# A nanobody interface with bacterial thioredoxin

The starting design was a 122-residue nanobody (VHH) that sat against bacterial thioredoxin mainly through its second binding loop, CDR2. All structures and outcomes described here were computed, and none was tested experimentally.

Target sequence: MAQYTIPITDATFEAEVLQSELPVLVDFWAPWCGPCRMIGPVLEEYARDNAHRIKIVKLNVDEEQQWAGRFGVMSIPTMILFHKGKPVGQLVGFRPKHEMYRILDSALDKLETA

Starting binder sequence: DVQLVESGGGLVQAGGSLRLSCAASGFTFSSYVMYWGRQAPGKGREWVSGISKSGRFSAYASSVKGRFTISRDNAKNTLYLQMNNLKPEDTALYYCARTLDADYDDDEDLYWGQGTQVTVSS

Residues were numbered sequentially along each chain, not by an antibody scheme, and belong to the binder unless identified as the target's.

In CDR2, S58 formed backbone-to-backbone hydrogen bonds with target loop residues M74 and I76. Beside it, F57 lay against target V61, Q65, A68, V73 and M74, A59 met target C33 and I76, and R56 hydrogen-bonded to the backbone of target Q65. V33 in CDR1 rested on target W32, and framework residue W47 on target P35. Each design was made from, and compared with, the best one so far, termed the reference.

## CDR2 and the target loop around M74

The predicted outcome of I51V, S58I and L100D for engagement of the target was an improvement. I58 kept the backbone pairing and added packing against target S75, which its larger, branched side chain may have favored. V51 only grazed target W32, as I51 had, and position 100 in CDR3 still made no stable contact. W47 gained a hydrogen bond to the backbone of target W32 and contact with target C33, while Y104 reached target P31. All three changes were carried forward, their separate contributions unresolved.

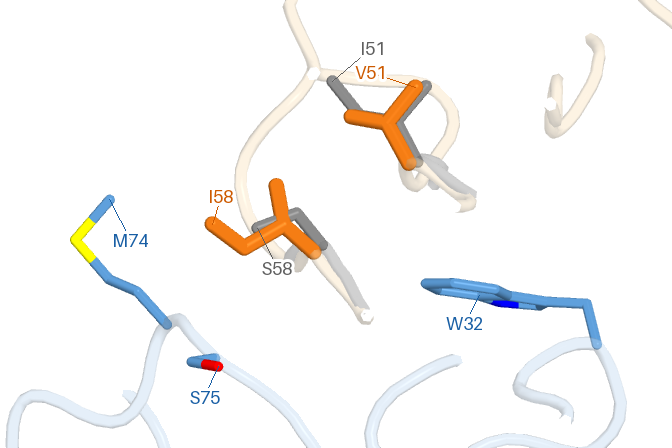
S58I and I51V beside target W32, M74 and S75, with old side chains gray, new ones orange and target residues blue. In every panel, a dashed line is a polar contact in that particular model; the description keeps to bonds found in a majority of the models.

All told, the G50Y, R56L and D106G variant was predicted to bind far more weakly. It could not be placed reliably on the target. G50 had lain just within reach of target W32, so a tyrosine there may have crowded the interface; R56 had made only glancing contacts, and D106 no lasting ones.

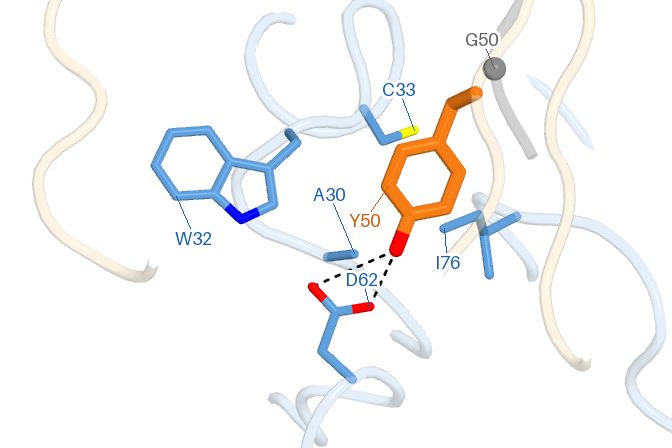
G50Y with target A30, W32, C33, D62 and I76.

Carrying V51L and F57L, the binder was expected to attach less firmly. Position 51 remained marginal. L57 kept target V61 and met W32 and I76, but gave up Q65, A68, V73 and M74, and binder I58 lost target S75. Leucine apparently could not span the patch covered by the flat phenyl ring.

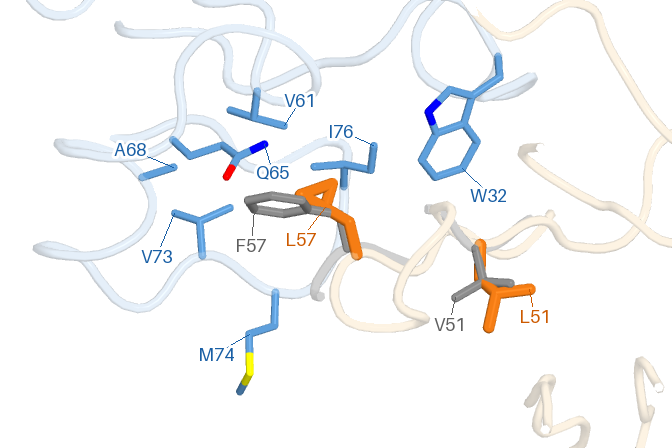
F57L and V51L with target W32, V61, Q65, A68, V73, M74 and I76.

With V51Y, I58W and A59W, the binder was greatly impaired in modelled binding relative to the reference. Y51 stayed peripheral, W58 added target M74 to its packing, and W59 added target P35. Y35 and S52 also engaged target W32, but W47 lost its hydrogen bond and its packing on target C33 and G34. The added bulk may have displaced more useful framework contacts.

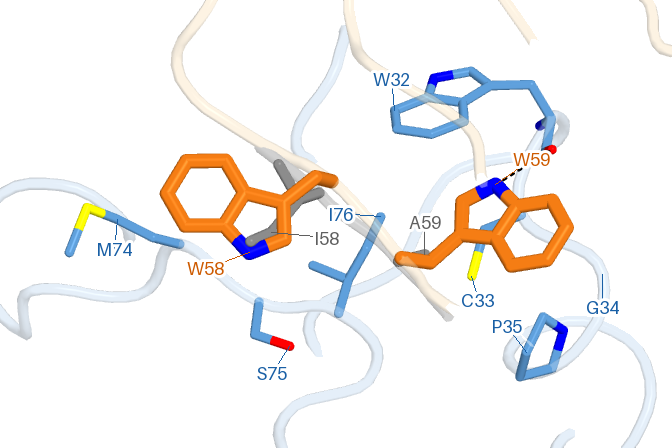
I58W and A59W with target W32 to P35 and M74 to I76.

For the G50P, S52T and I58T variant, computed binding strength shrank sharply. No dependable binding arrangement emerged. G50 and S52 had both skirted target W32, and proline may have distorted the strand leading into CDR2, although the threonines could also have contributed.

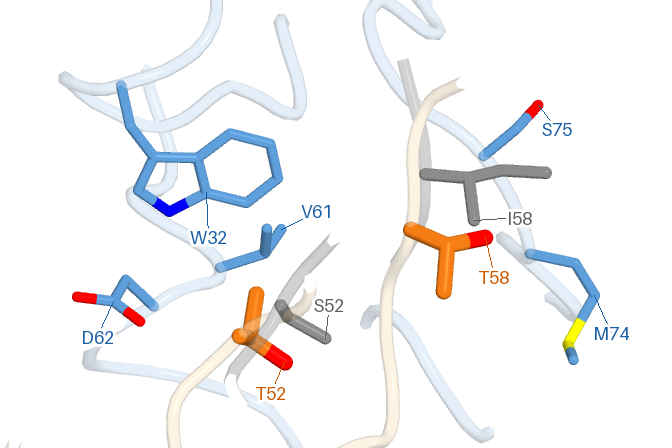
I58T and S52T with target W32, V61, D62, M74 and S75.

## Around target W32 and D62

With V33F, F57M and A59R in place, the binder was predicted to bind much worse. Its position on the target became uncertain. All three original residues had made largely nonpolar contacts, and a long, charged arginine probably fitted poorly where A59 had met target W32, C33 and I76.

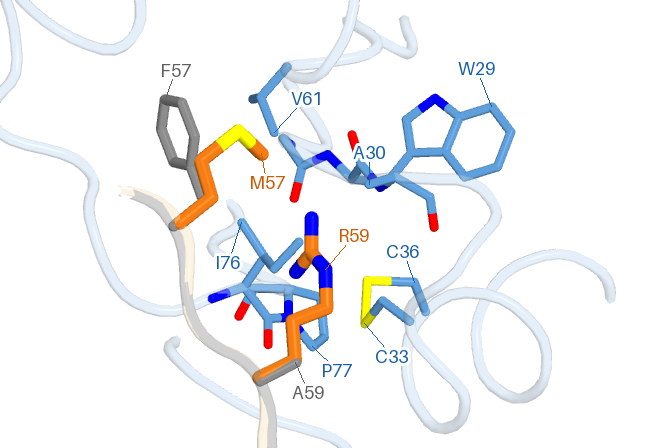
F57M and A59R laid onto the reference pose, with target residues including C33, C36, V61, I76 and P77.

The modelled outcome of V33N and T99A was a gain in binding. N33 preserved the packing on target W32 and added a hydrogen bond to target D62, consistent with a neutral amide donating to a carboxylate. A99 brushed target W32, where T99 had made no stable contact, and S52 settled against the same residue. Both changes entered the reference.

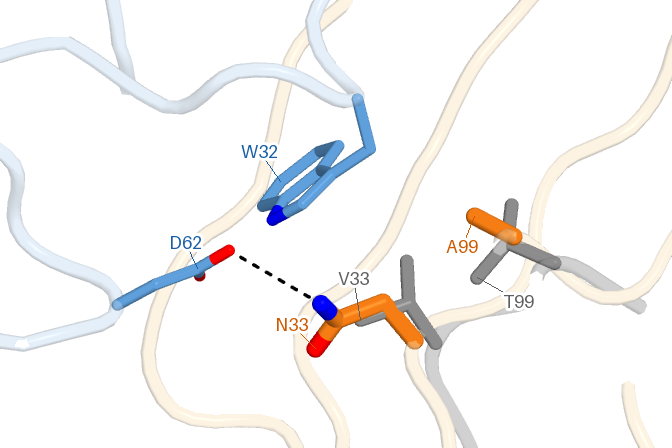
V33N and T99A with target W32 and D62.

Overall, the V51M, R56Y and A59E variant bound far more weakly in the prediction. No reliable complex was obtained. In the reference, V51 was peripheral, R56 hydrogen-bonded to the backbone of target Q65, and A59 lay against target C33 and I76. Burying a glutamate in that last, nonpolar site was one likely penalty.

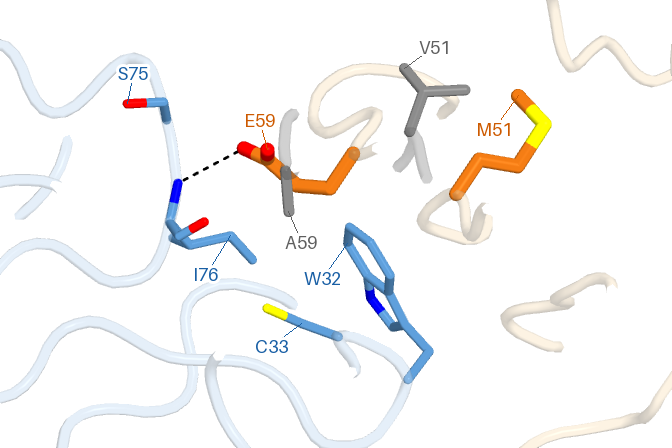
A59E and V51M with target W32, C33, S75 and I76.

Carrying N33Y, I58M and Y104H, the binder was expected to hold the target less firmly. Y33 still hydrogen-bonded to target D62, and M58 shifted its packing from target S75 to M74. H104 lost the tyrosine's contacts with target P31 and R37, and W47 lost its hydrogen bond and part of its packing. A new salt bridge from D105 to target R37 evidently did not compensate.

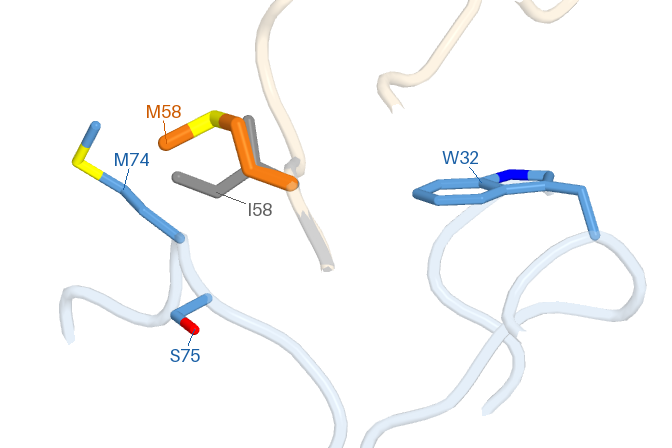
I58M with target W32, M74 and S75.

Relative to the reference, the binder carrying N33E and I58Q was severely impaired in predicted binding. E33 remained on target W32 but put a negative charge near target D62, probably replacing a hydrogen bond with repulsion. Q58 retained the backbone pairing but no longer rested on target S75.

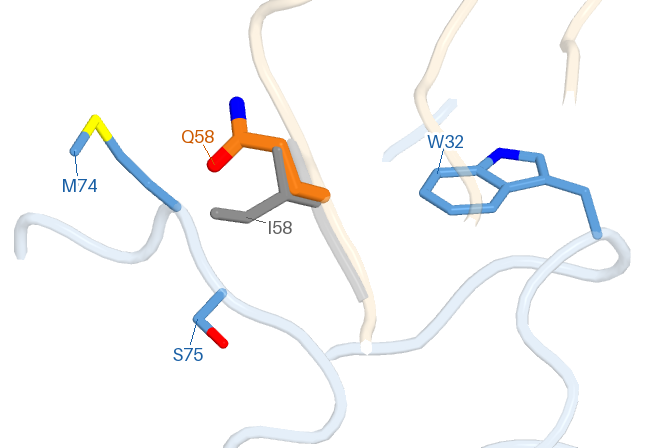
I58Q with target W32, M74 and S75.

## CDR3 and the CDR2 contact surface

For the A102G, E108G and D109P variant, predicted binding strength grew. None of these CDR3 positions contacted the target stably before or after, so their own contacts offered no explanation. Elsewhere, framework K65 gained a hydrogen bond to the backbone of target V92, a strand residue. Altered loop shape or reduced negative charge may have helped, and all three changes were carried forward.

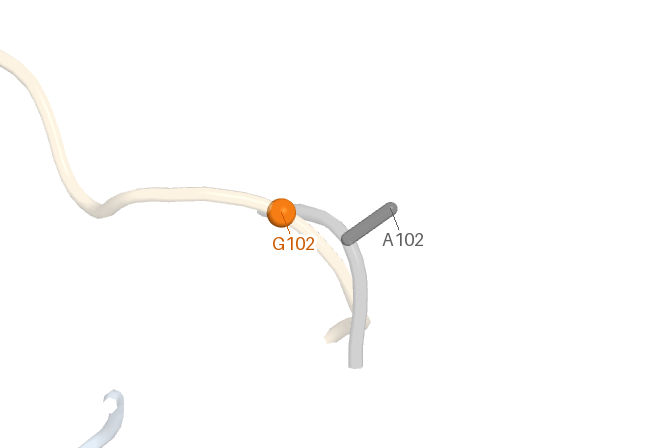
A102G, with no target residue near enough to be drawn.

With G50M and R56V in place, the binder was modelled as binding much worse. It had no well-defined placement. R56 had only skimmed target Q65, A68, G69 and M74, and a lack of room for methionine near target W32 was a plausible cause.

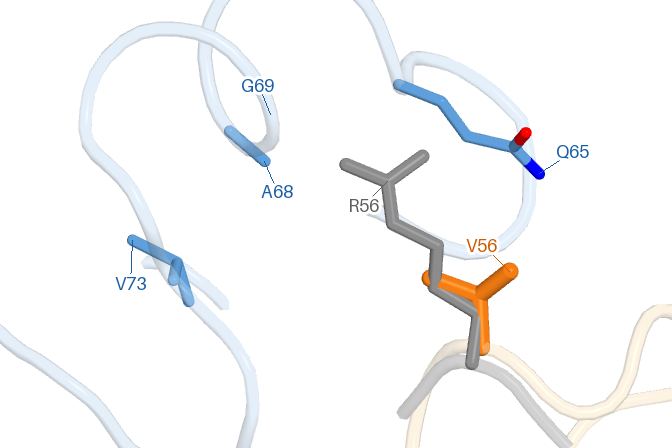
R56V with target Q65, A68, G69 and V73.

The computed outcome of V51L and S52M for target engagement was a large loss. L51 still grazed target W32, and M52 lay against it as serine had. However, I58 lost target S75 and K65 lost its bond to target V92, suggesting that the larger side chains shifted the binder's seating.

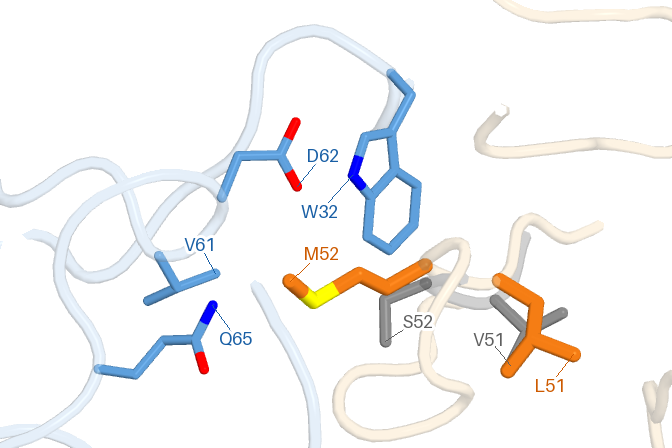
S52M and V51L with target W32, V61, D62 and Q65.

Taken together, G50A and S52D gave much weaker predicted binding. The complex could not be modelled with confidence. Both positions had bordered target W32, where an added methyl group may have been too large, or a carboxylate unwelcome so near target D62.

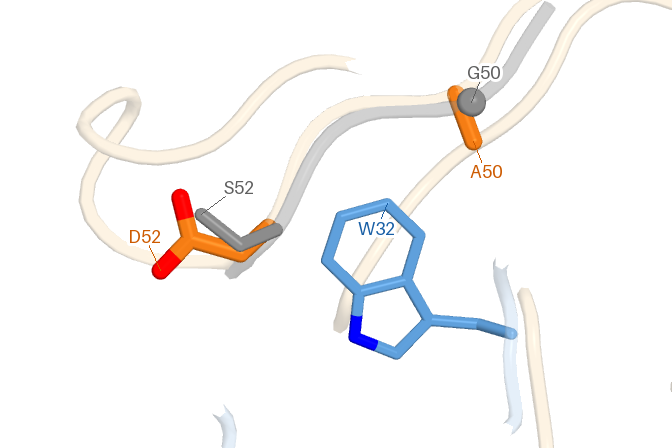
S52D and G50A with target W32.

Carrying R56F and F57I, the binder was predicted to attach less tightly. F56 merely brushed target M74, while I57 lost the ring's contacts with target Q65, A68 and V73. A59 gained target W32, but S52 lost it and the K65 hydrogen bond disappeared. As with leucine, an aliphatic residue at 57 seemed to cover too little surface.

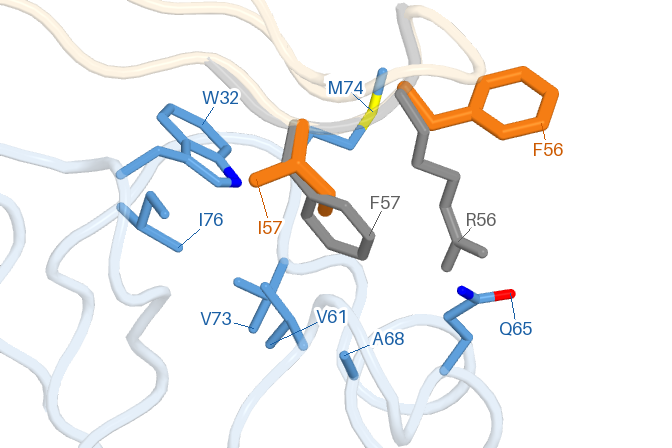
F57I and R56F with target W32, V61, Q65, A68, V73, M74 and I76.

With G50A and Y104F, modelled binding was greatly impaired compared with the reference. A50 now pressed on target W32, and F104 reached target W32 and C33 as well as R37, but W47 lost its packing on target W32. The methyl group may have intruded there, although loss of the tyrosine hydroxyl could also have mattered.

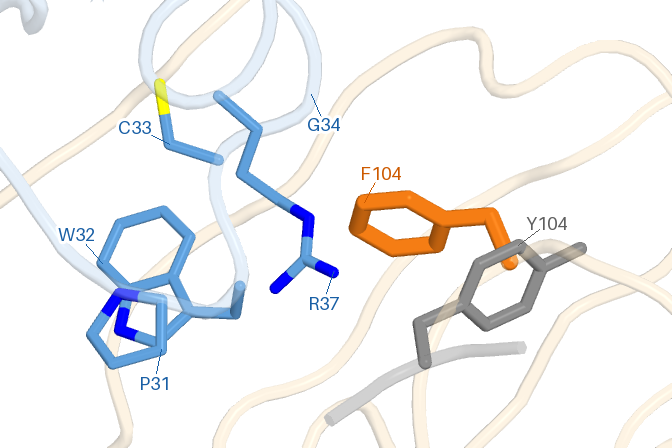
Y104F with target P31 to G34 and R37, the old binder laid onto the new pose.

For the I58T, A99T and D100I variant, expected binding strength fell steeply. T58 kept the backbone pairing but lost its packing on target S75, and K65 switched its hydrogen bond from target V92 to S75. T99 and A59 packed against target W32, while position 100 stayed out of steady contact. These modest shifts did not readily explain the size of the loss.

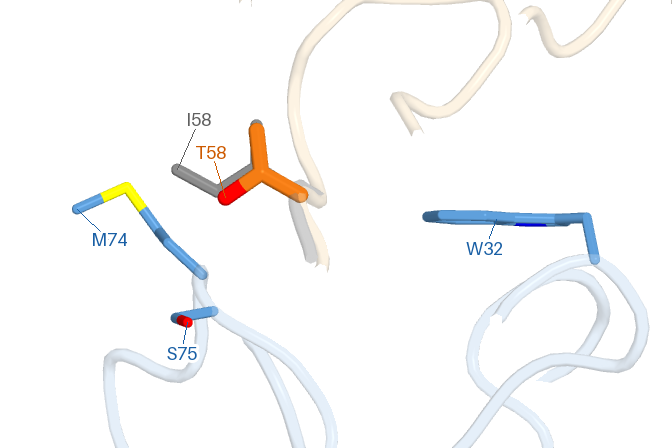
I58T with target W32, M74 and S75.

With S52W and A99W in place, the binder was computed to bind far worse. W52 kept target W32, reached target Q65 and hydrogen-bonded to target D62, while W99 covered target P31 and W32. Y104, however, lost target R37. Two indole rings may have overfilled the space around target W32 despite the added contacts.

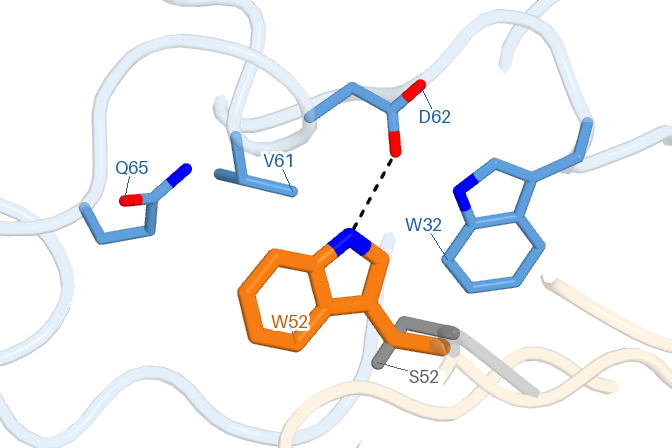
S52W with target W32, V61, D62 and Q65.

The predicted outcome of F57L, I58T and D101K was a loss of binding strength. L57 gave up target Q65, A68 and I76, and T58 again lacked the packing on target S75. A59 gained target W32 as S52 lost it, and position 101 made no stable contact in either form. Thinner CDR2 packing was the likeliest explanation.

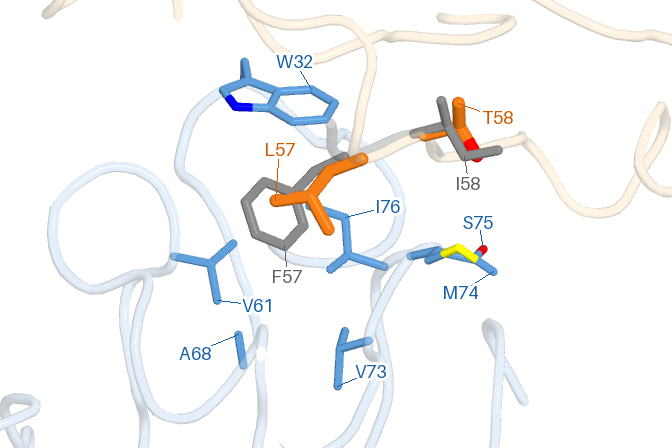
F57L and I58T with target W32, V61, A68 and V73 to I76.

## The complete interface

The best design combined I51V, S58I and L100D with V33N and T99A, and then with A102G, E108G and D109P. It was predicted to bind far better than the starting design, and its interface was modelled with confidence.

Final binder sequence: DVQLVESGGGLVQAGGSLRLSCAASGFTFSSYNMYWGRQAPGKGREWVSGVSKSGRFIAYASSVKGRFTISRDNAKNTLYLQMNNLKPEDTALYYCARADDGDYDDDGPLYWGQGTQVTVSS

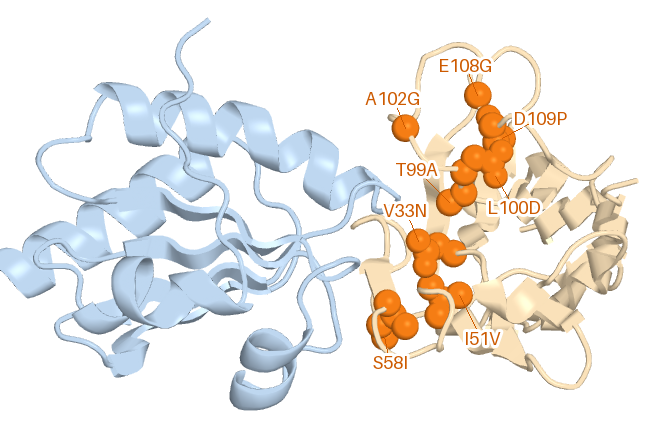
The final complex, with the target pale blue, the binder pale orange and side chains that differ from the start shown as orange spheres.

The predictions favored a CDR2 backbone paired with target M74 and I76, with isoleucine at 58 reaching target S75, a broad phenyl ring at 57 and a small, nonpolar alanine at 59. Around target W32, they favored glycine at 50, serine at 52 and a compact, neutral hydrogen-bond donor at 33 facing target D62. Framework W47 along target W32 to P35, K65 at the backbone of target V92, and Y104 on target R37 completed the interface. CDR3 changes outside the contact surface also helped as a group.

Disfavored designs carried larger residues at 50 or 52, bulk or charge at 59, a nonaromatic residue at 57, or negative charge near target D62. Because changes were always made in combination, these preferences were inferences about single positions. Extra contacts from bulky side chains did not improve predicted binding when existing ones were lost in exchange.